# Mutating a minibinder against the SseB N-terminal domain

The target is an SseB protein N-terminal domain-containing protein from Streptosporangiaceae.

Target sequence: MSDIPLFVPIRIGASFLSLRLFRTPSGTRTAVAFSSSARLAEVLGAEQPWTRISEPGLRGLLQDLGVVGVVVDPTVTPVQRVA

Starting binder: MSEEELEKLFKELGYSVRRIEGGKYPVVVIRDKNGRNKLPINIIGNKLIVVGNKDFRISREELFKILKAILGERFSEEEIEKIVDEILEYLKEQ

Here is the predicted structure of the unmutated complex.
């Protein structure tokens, strides 16, 4: 079946981009993704840059990085940003 | 550099490297020597997307050798040194 790309918030650095991850109350990291850029903008703000990554691609990228999950289309602001 | 040459270099350094072809752009994944942690690098034109954690262990010299092998046709040695230094600083923050 076709992979529907997700909109994933990013952090723009000087030499490379990284994914914007969020910390749980226990201090571990979680990822957030959205089915549309409009949804991402509603939750994270209109100025939040993003990239498109398929859900299988995103989960594979995050495997073995200590990320406890991927939350798709959250309705509220995540708990805490990774700096 | 050919896939065979990359595999030989990484075996000599003690890291494993794997290409993942499932997305729009190539992803090169470096696993550290204990196999617990990885450093995935997505390559999109002249842009990189890097994700990692603070427990990934690599020396500056080792990372430079690996990135030169992966990126040397796209980036100068000076640019690769800057990427290396920024990655190492980024990992400390994760």
């Amino acid at each position: 079946m076709s992979d529907i790309p997700l909109f994933v918030p990013i952090r723009i650095g000087a030499s490379f981009l990284s994914l914007r991850l969020f910390r749980t109350p226990s201090g571990t990291r979680t990822a957030v993704a959205f089915s549309s850029s409009a949804r991402l903008a509603e939750v994270l703000g209109a100025e939040q840059p993003w990239t498109r990554i398929s859900e299988p691609g995103l989960r594979g990228l995050l495997q073995d990085l200590g990320v406890v999950g991927v939350v798709v289309d959250p309705t509220v602001t995540p708990v805490q940003r990774v700096a | 550099m050919s896939e065979e040459e990359l595999e030989k270099l990484f075996k000599e350094l003690g890291y494993s490297v794997r290409r993942i072809e499932g997305g729009k752009y190539p992803v090169v994944v470096i696993r550290d020597k204990n196999g617990r942690n990885k450093l995935p690098i997505n390559i999109i034109g002249n842009k990189l997307i890097v994700v990692g954690n603070k427990d990934f262990r690599i020396s500056r010299e080792e990372l430079f050798k690996i990135l030169k092998a992966i990126l040397g046709e796209r980036f100068s040695e000076e640019e690769i040194e800057k990427i290396v230094d920024e990655i190492l600083e980024y990992l400390k923050e994760q």

All structures and binding effects here are computed predictions, not experimental measurements.

## Trial 1: K38M, I87F and Y90T

The binder's Lys38 hydrogen-bonds to the backbone of target Gly60 and Gln63, while its Ile87 and Tyr90 lie against target Phe16. In silico, the triple mutant's affinity declines relative to the starting design, which remains the incumbent.

No reliable binding arrangement emerges. Methionine cannot replace lysine's hydrogen bonds and threonine covers less surface than tyrosine, but any of the mutations could be responsible.

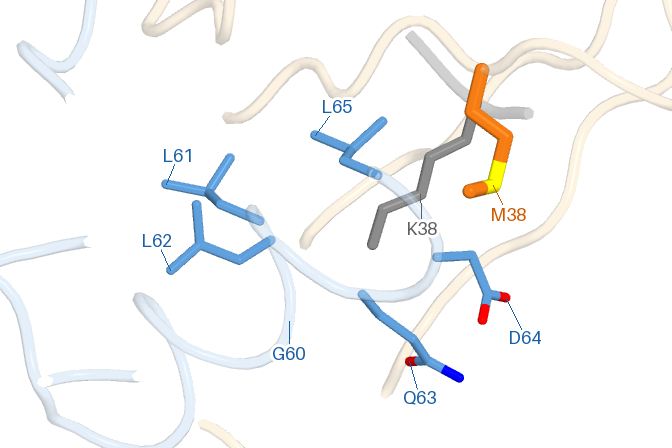
K38M beside target residues Gly60 to Leu65, with the old side chain in gray, the new one in orange and the target in blue. Only one of the repeated predictions is pictured each time, with dashes for its possible hydrogen bonds; the description keeps to bonds found in a majority of the models.

## Trial 2: P40N and I87L

Binder Pro40 rests on target Leu61 and Leu65, and binder Ile87 on target Phe16. With both replaced, the predicted outcome for binding is a large improvement, and this variant becomes the incumbent.

Asn40 keeps the leucine contacts and adds hydrogen bonds to the backbone of target Leu61 and Gln63, while Leu87 still meets Phe16. Binder Val27 and Asn37 gain contacts as Lys38 largely withdraws. An amide satisfying backbone groups at the end of a target helix is a plausible explanation, though Leu87 may share the credit.

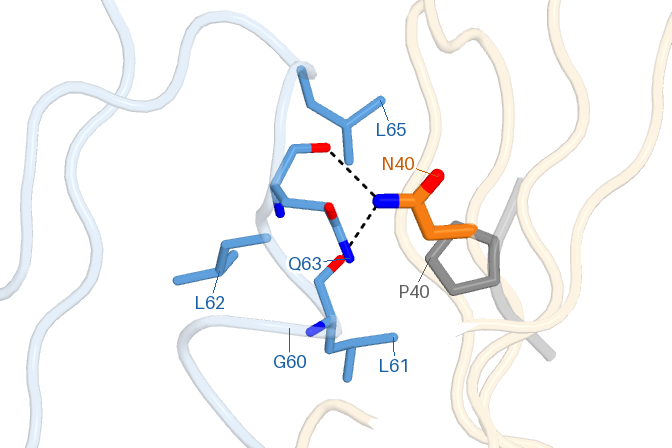
P40N with target Leu61, Gln63 and Leu65.

## Trial 3: I49F

Ile49, on the binder's fourth strand, nestles among target Leu17, Leu19 and Leu61. Carrying I49F, the design is probably a weaker binder than the incumbent.

The ring keeps those neighbors and also reaches target Ser18 and Thr51, but binder Val27 loses target Gly60. The extra bulk may disturb the fit nearby.

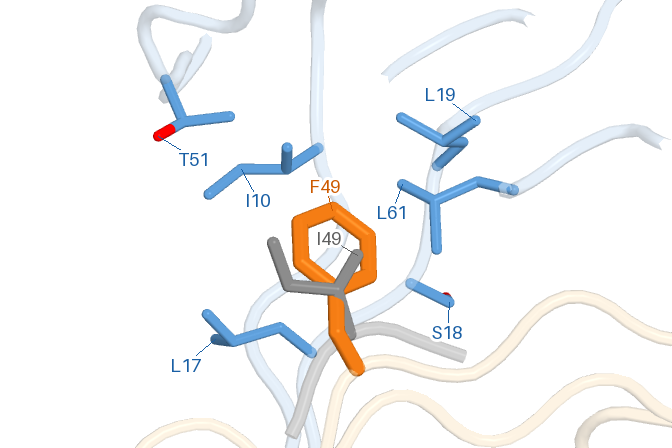
I49F among target Leu17, Ser18, Leu19, Thr51 and Leu61.

## Trial 4: N40Q

Binder Asn40 hydrogen-bonds to the backbone of target Leu61 and Gln63. Carrying glutamine instead, the design is predicted to bind far worse than the incumbent.

Gln40 keeps the bond to Leu61 but misses Gln63, and binder Ile49 and Val51 both lose touch with Leu61. The amide is the same and only one methylene is added, so this site appears very sensitive to length.

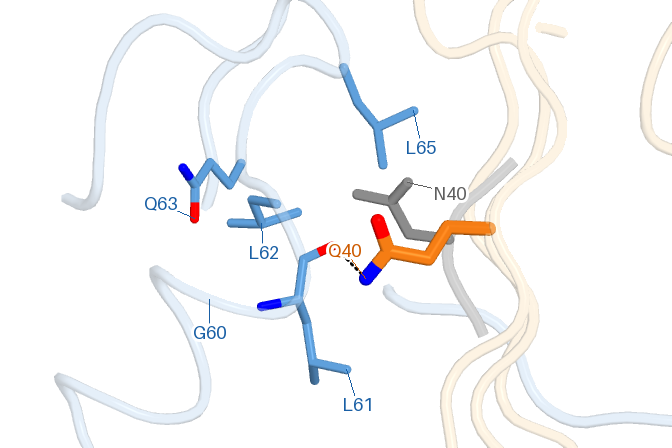
N40Q with target Leu61, Gln63 and Leu65.

## Trial 5: I41V and G52F

Binder Ile41 only grazes target Leu61, and the backbone of binder Gly52 hydrogen-bonds to target Arg29. With both mutations, the modelled complex appears less stable than the incumbent's.

Val41 stays marginal. Phe52 merely brushes target Arg29 and Leu65, and neither it nor binder Asn53 hydrogen-bonds to the arginine any longer. A ring may fit poorly where glycine sat, although Val41 could also contribute.

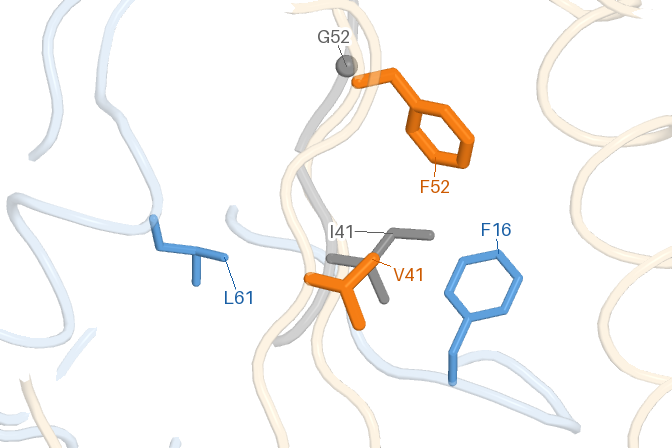
G52F and I41V, with target Phe16 and Leu61.

## Trial 6: V27A and I83F

Binder Val27 lies against target Gly60 and Leu61, while binder Ile83 skims target Ser15 and Phe16. Introduced into the incumbent, the pair produces a predicted loss in binding.

Phe83 settles against Ser15, but Ala27 makes no lasting contact, and binder Asn40 and Val51 no longer nestle against Leu61. The likely cost is poorer hydrophobic coverage of the target helix.

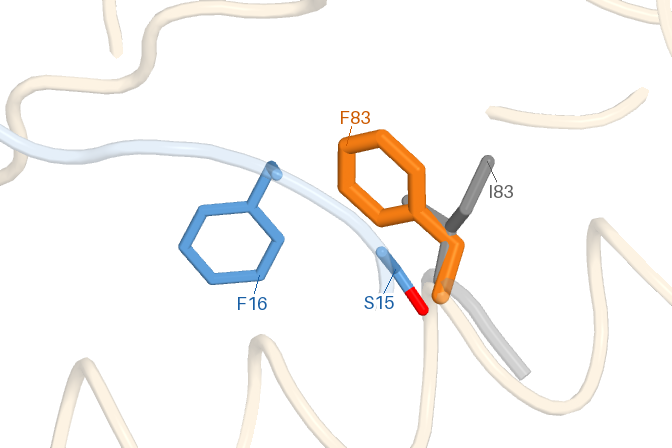
I83F next to target Ser15 and Phe16.

## Trial 7: N37Q and E86Q

Binder Asn37 hydrogen-bonds to the backbone of target Gln63 and touches Asp64. Binder Glu86 bonds to both the backbone and side chain of target Ser15. In silico, the double mutant's affinity falls below the incumbent's.

Gln37 drifts off the target, and Gln86 keeps only the backbone bond. A neutral amide is generally a weaker acceptor than a carboxylate, which may matter here, but the two effects cannot be separated.

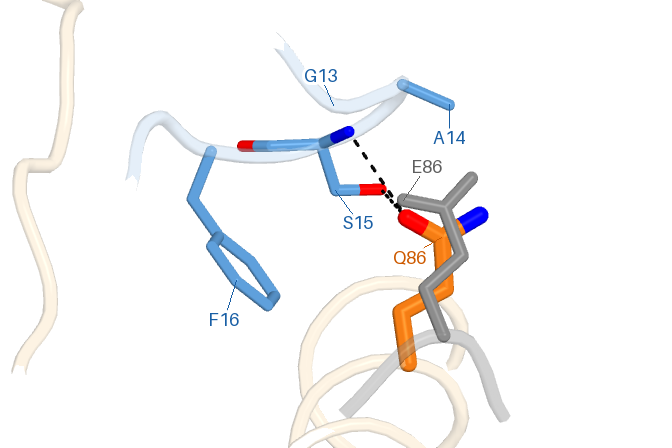
E86Q beside the target loop from Gly13 to Phe16.

## Trial 8: K38W, I49M and I83T

Binder Ile49 sits among target Leu17, Leu19 and Leu61, whereas binder Lys38 and Ile83 are at the fringes of the interface. With all three changed, the predicted result is a steep decline from the incumbent.

Trp38 hardly engages the target, Thr83 touches target Ser15, and Met49 loses Leu19. Flexible methionine may fill the leucine patch less well than branched isoleucine, but these modest shifts do not explain so large a drop.

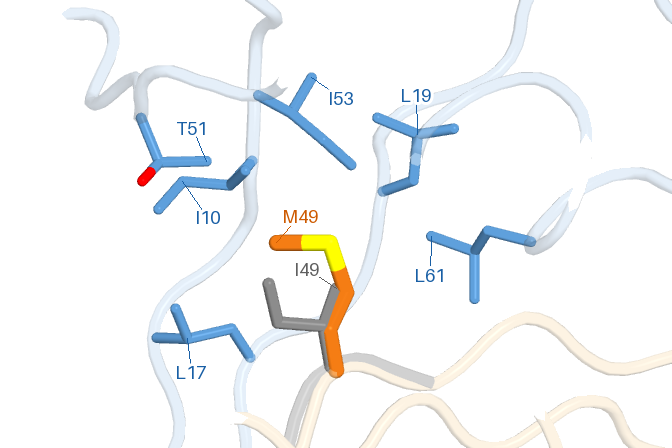
I49M among target Leu17, Leu19 and Leu61.

## Trial 9: N37K and Y90F

Binder Asn37 contacts target Gln63 and Asp64, and binder Tyr90 covers target Phe16 and Ser18. Carrying both mutations, the design is probably a much weaker binder than the incumbent.

Lys37 trades the hydrogen bond to Gln63 for a salt bridge with Asp64, Phe90 keeps tyrosine's neighbors, and binder Asn53 lets go of target Arg29. Exposed salt bridges often earn little, but the size of the loss has no evident structural cause.

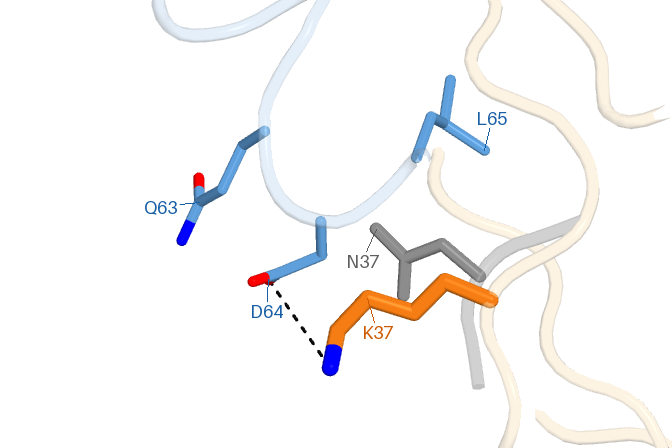
N37K near target Gln63, Asp64 and Leu65.

## Trial 10: V51L and E86F

Binder Val51 is surrounded by target Leu19, Leu61, Leu62 and Leu65, while binder Glu86 hydrogen-bonds to target Ser15. With these substitutions, the design is expected to bind far worse than the incumbent.

The prediction gives no trustworthy complex. Phenylalanine cannot reproduce glutamate's hydrogen bonds, and leucine lacks the beta-branching that suits valine to a strand. Either could be at fault.

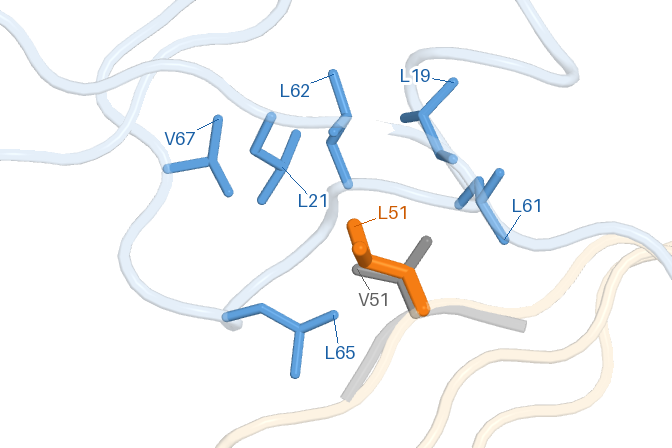
V51L among target Leu19, Leu21, Leu61, Leu62 and Leu65.

## Trial 11: K47Y, V51I and Q94Y

Binder Val51 occupies the target's leucine cluster. Binder Lys47 has no persistent partner, and Gln94 only brushes target Arg23, Arg29 and Ala83. With all three mutated, the modelled complex appears much less stable than the incumbent's.

The binder finds no dependable placement, so there are no contacts to say whether the new tyrosines or the larger residue at 51 cause the trouble.

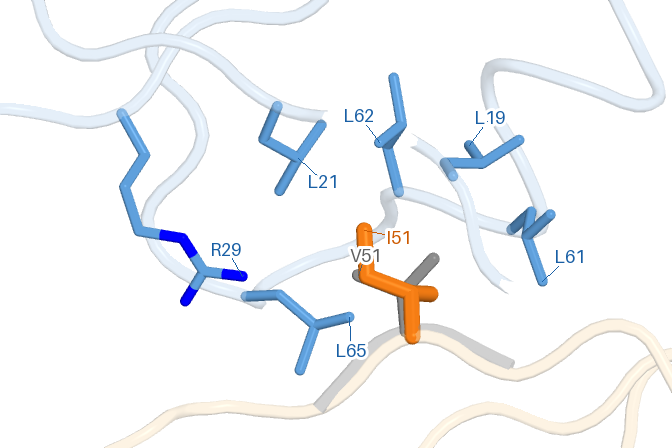
V51I with target Leu19, Leu21, Leu61, Leu62 and Leu65.

## Trial 12: G23L and N37R

Binder Gly23 skirts target Ser54 and Gly57, and binder Asn37 bonds to the backbone of target Gln63. Introduced into the incumbent, the two mutations produce a computed loss in binding.

Leu23 finds little to touch. Arg37 keeps the Gln63 bond and adds one to target Gly60, but binder Val27 loses Gly60 and binder Asn53 loses target Arg29. The new bonding may come at the expense of the surrounding fit, or the loop may miss glycine's flexibility.

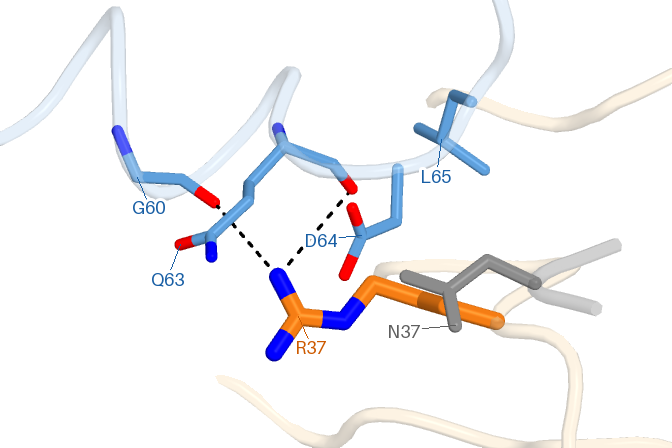
N37R beside target Gly60, Gln63 and Asp64.

## Trial 13: I49S and E93L

Binder Ile49 contacts target Leu17, Leu19 and Leu61, while binder Glu93 just reaches target Ala83. In silico, this variant's affinity drops far below the incumbent's.

Ser49 scarcely meets Leu17 and Leu61, and Leu93 only grazes target Val82. A small polar side chain probably leaves the leucine patch underfilled. Together with the phenylalanine and methionine variants, this suggests that isoleucine's size and shape suit position 49.

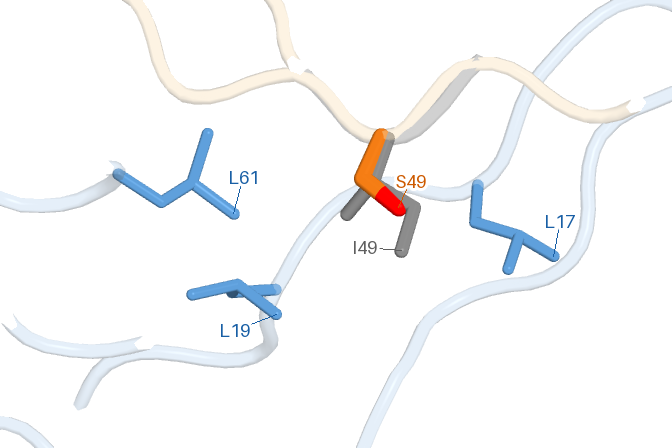
I49S facing target Leu17, Leu19 and Leu61.

## Trial 14: G22T and V51I

Binder Gly22 hovers near target Pro56 and Gly57, and binder Val51 sits among the target's leucines. With both changed, predicted binding is essentially unchanged, and the incumbent stays.

Thr22 reaches target Gly60. Ile51 keeps target Leu61 and Leu65 and exchanges Leu19 and Leu62 for Leu21, while binder Val50 gains a backbone bond to Leu19. Isoleucine thus seems tolerable here, which shifts suspicion in trial 11 toward the tyrosines, unless Thr22 is compensating.

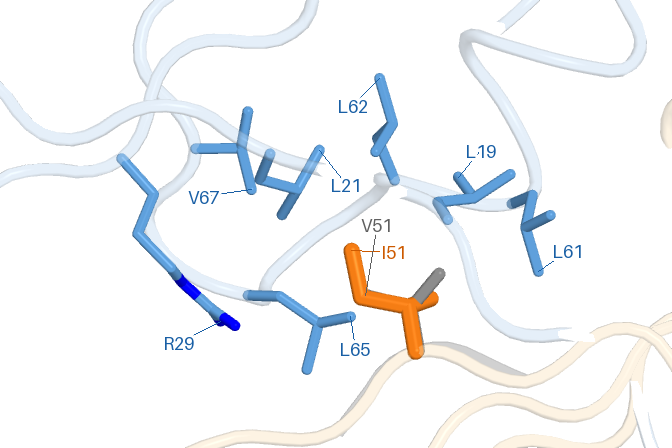
V51I among target Leu19, Leu21, Leu61 and Leu65.

## Trial 15: N40E, L87Q and Y90V

Binder Asn40 bonds to the backbone of target Leu61 and Gln63, while binder Leu87 and Tyr90 cover target Phe16. Carrying the three mutations, the design is probably a far weaker binder than the incumbent.

No convincing complex is predicted. Glutamate is as long as glutamine and cannot donate hydrogen bonds to backbone carbonyls, while the other mutations take hydrophobic cover away from Phe16. Both regions may suffer.

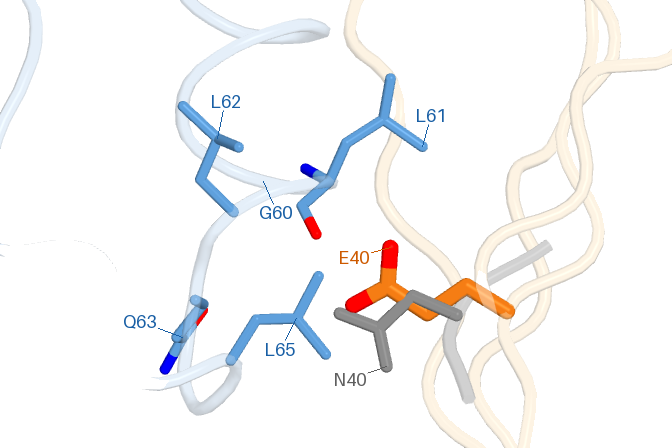
N40E with target Leu61, Gln63 and Leu65.

## Trial 16: K38A

In the incumbent, Lys38 makes only glancing contact with target Leu65. Carrying K38A, the design is predicted to bind better, and it becomes the new incumbent.

Ala38 tucks against target Asp64, binder Arg18 forms a salt bridge with that aspartate, and binder Arg31 closes in on it. Binder Val50 gains a backbone bond to target Leu19. Trimming an underused side chain seems to let the surfaces settle together, even though binder Asn37 gives up its contacts. Methionine and tryptophan, tried here in combinations, offer no such room.

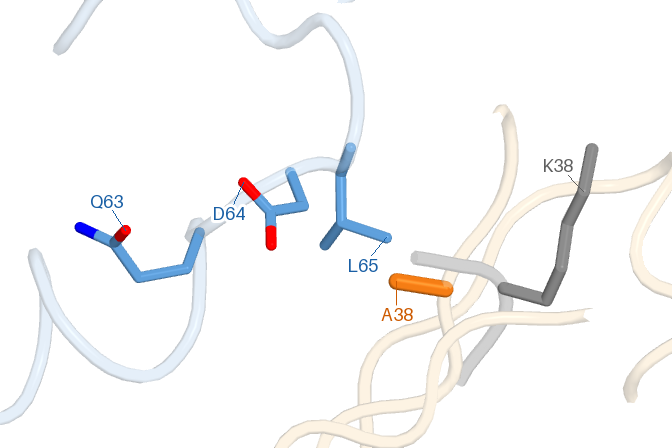
K38A beside target Gln63, Asp64 and Leu65.

## Trial 17: G22A, V29I and N42H

Binder Gly22 now shares a backbone hydrogen bond with target Gly57, binder Val29 lightly touches target Gly60, Gln63 and Asp64, and binder Asn42 lies on target Leu61. With all three mutated, the modelled complex appears more stable than the incumbent's, and the mutations are kept.

Ala22 meets target Pro56 in place of the backbone bond, Ile29 rests on Gln63, and His42 spans target Ile53, Gly57 and Leu61. Binder Lys47 gains a hydrogen bond to target Thr51, while binder Ile49 loses target Leu19. Slightly larger side chains probably fill gaps along the helix, though none can be credited alone.

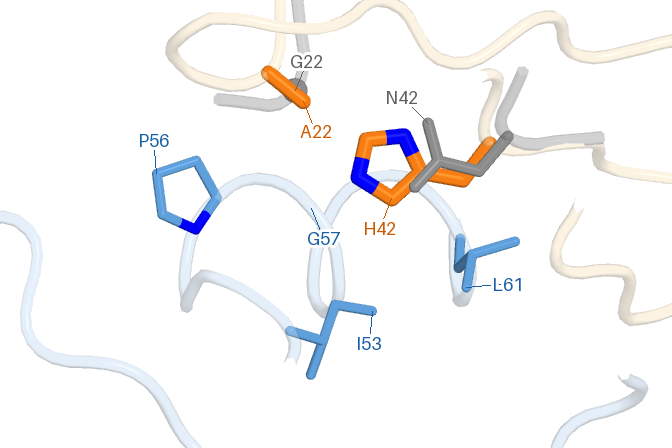
N42H and G22A with target Ile53, Pro56, Gly57 and Leu61.

## What the target wants from a binder

The best design carries G22A, V29I, K38A, P40N, N42H and I87L, and is predicted to bind far better than the starting design.

Final binder: MSEEELEKLFKELGYSVRRIEAGKYPVVIIRDKNGRNALNIHIIGNKLIVVGNKDFRISREELFKILKAILGERFSEEEIEKIVDELLEYLKEQ

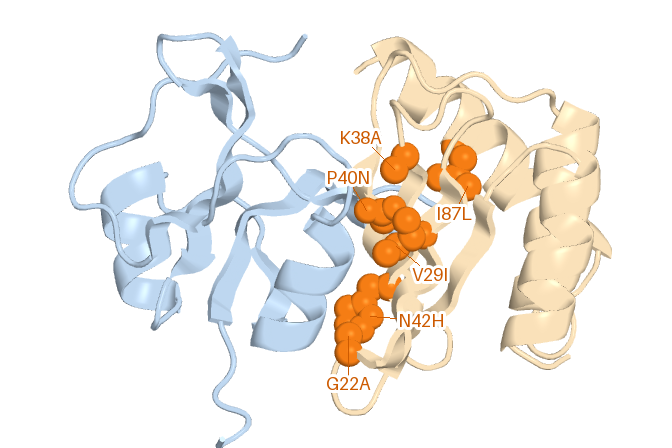
The whole final complex, with the target in pale blue, the binder in pale orange and the side chains that differ from the start as orange spheres.

The predictions favor a binder strand that pairs with the target's, through backbone bonds from binder Leu48 and Val50 to target Leu17 and Leu19. That strand needs branched hydrophobic side chains facing the leucines around target Leu61: isoleucine at 49, and valine or perhaps isoleucine at 51.

Along the target helix, the models favor a short amide, Asn40, for the backbone of Leu61 and Gln63, with binder Ala22, Val27, Ile29 and His42 covering the nearby surface. A small residue at 38 appears to help binder Arg18 and Arg31 engage target Asp64. At the target loop, binder Glu86 hydrogen-bonds to Ala14 and Ser15, while binder Leu87 and Tyr90 cover Phe16.

The clearest things to avoid, each tested alone, are lengthening Asn40 to glutamine and putting phenylalanine at 49. Evidence from combined mutations also argues against a small polar residue at 49, shrinking Val27, longer side chains at 37, and replacing Glu86 or Tyr90. Across these predictions, a close fit seems to matter more than added bulk.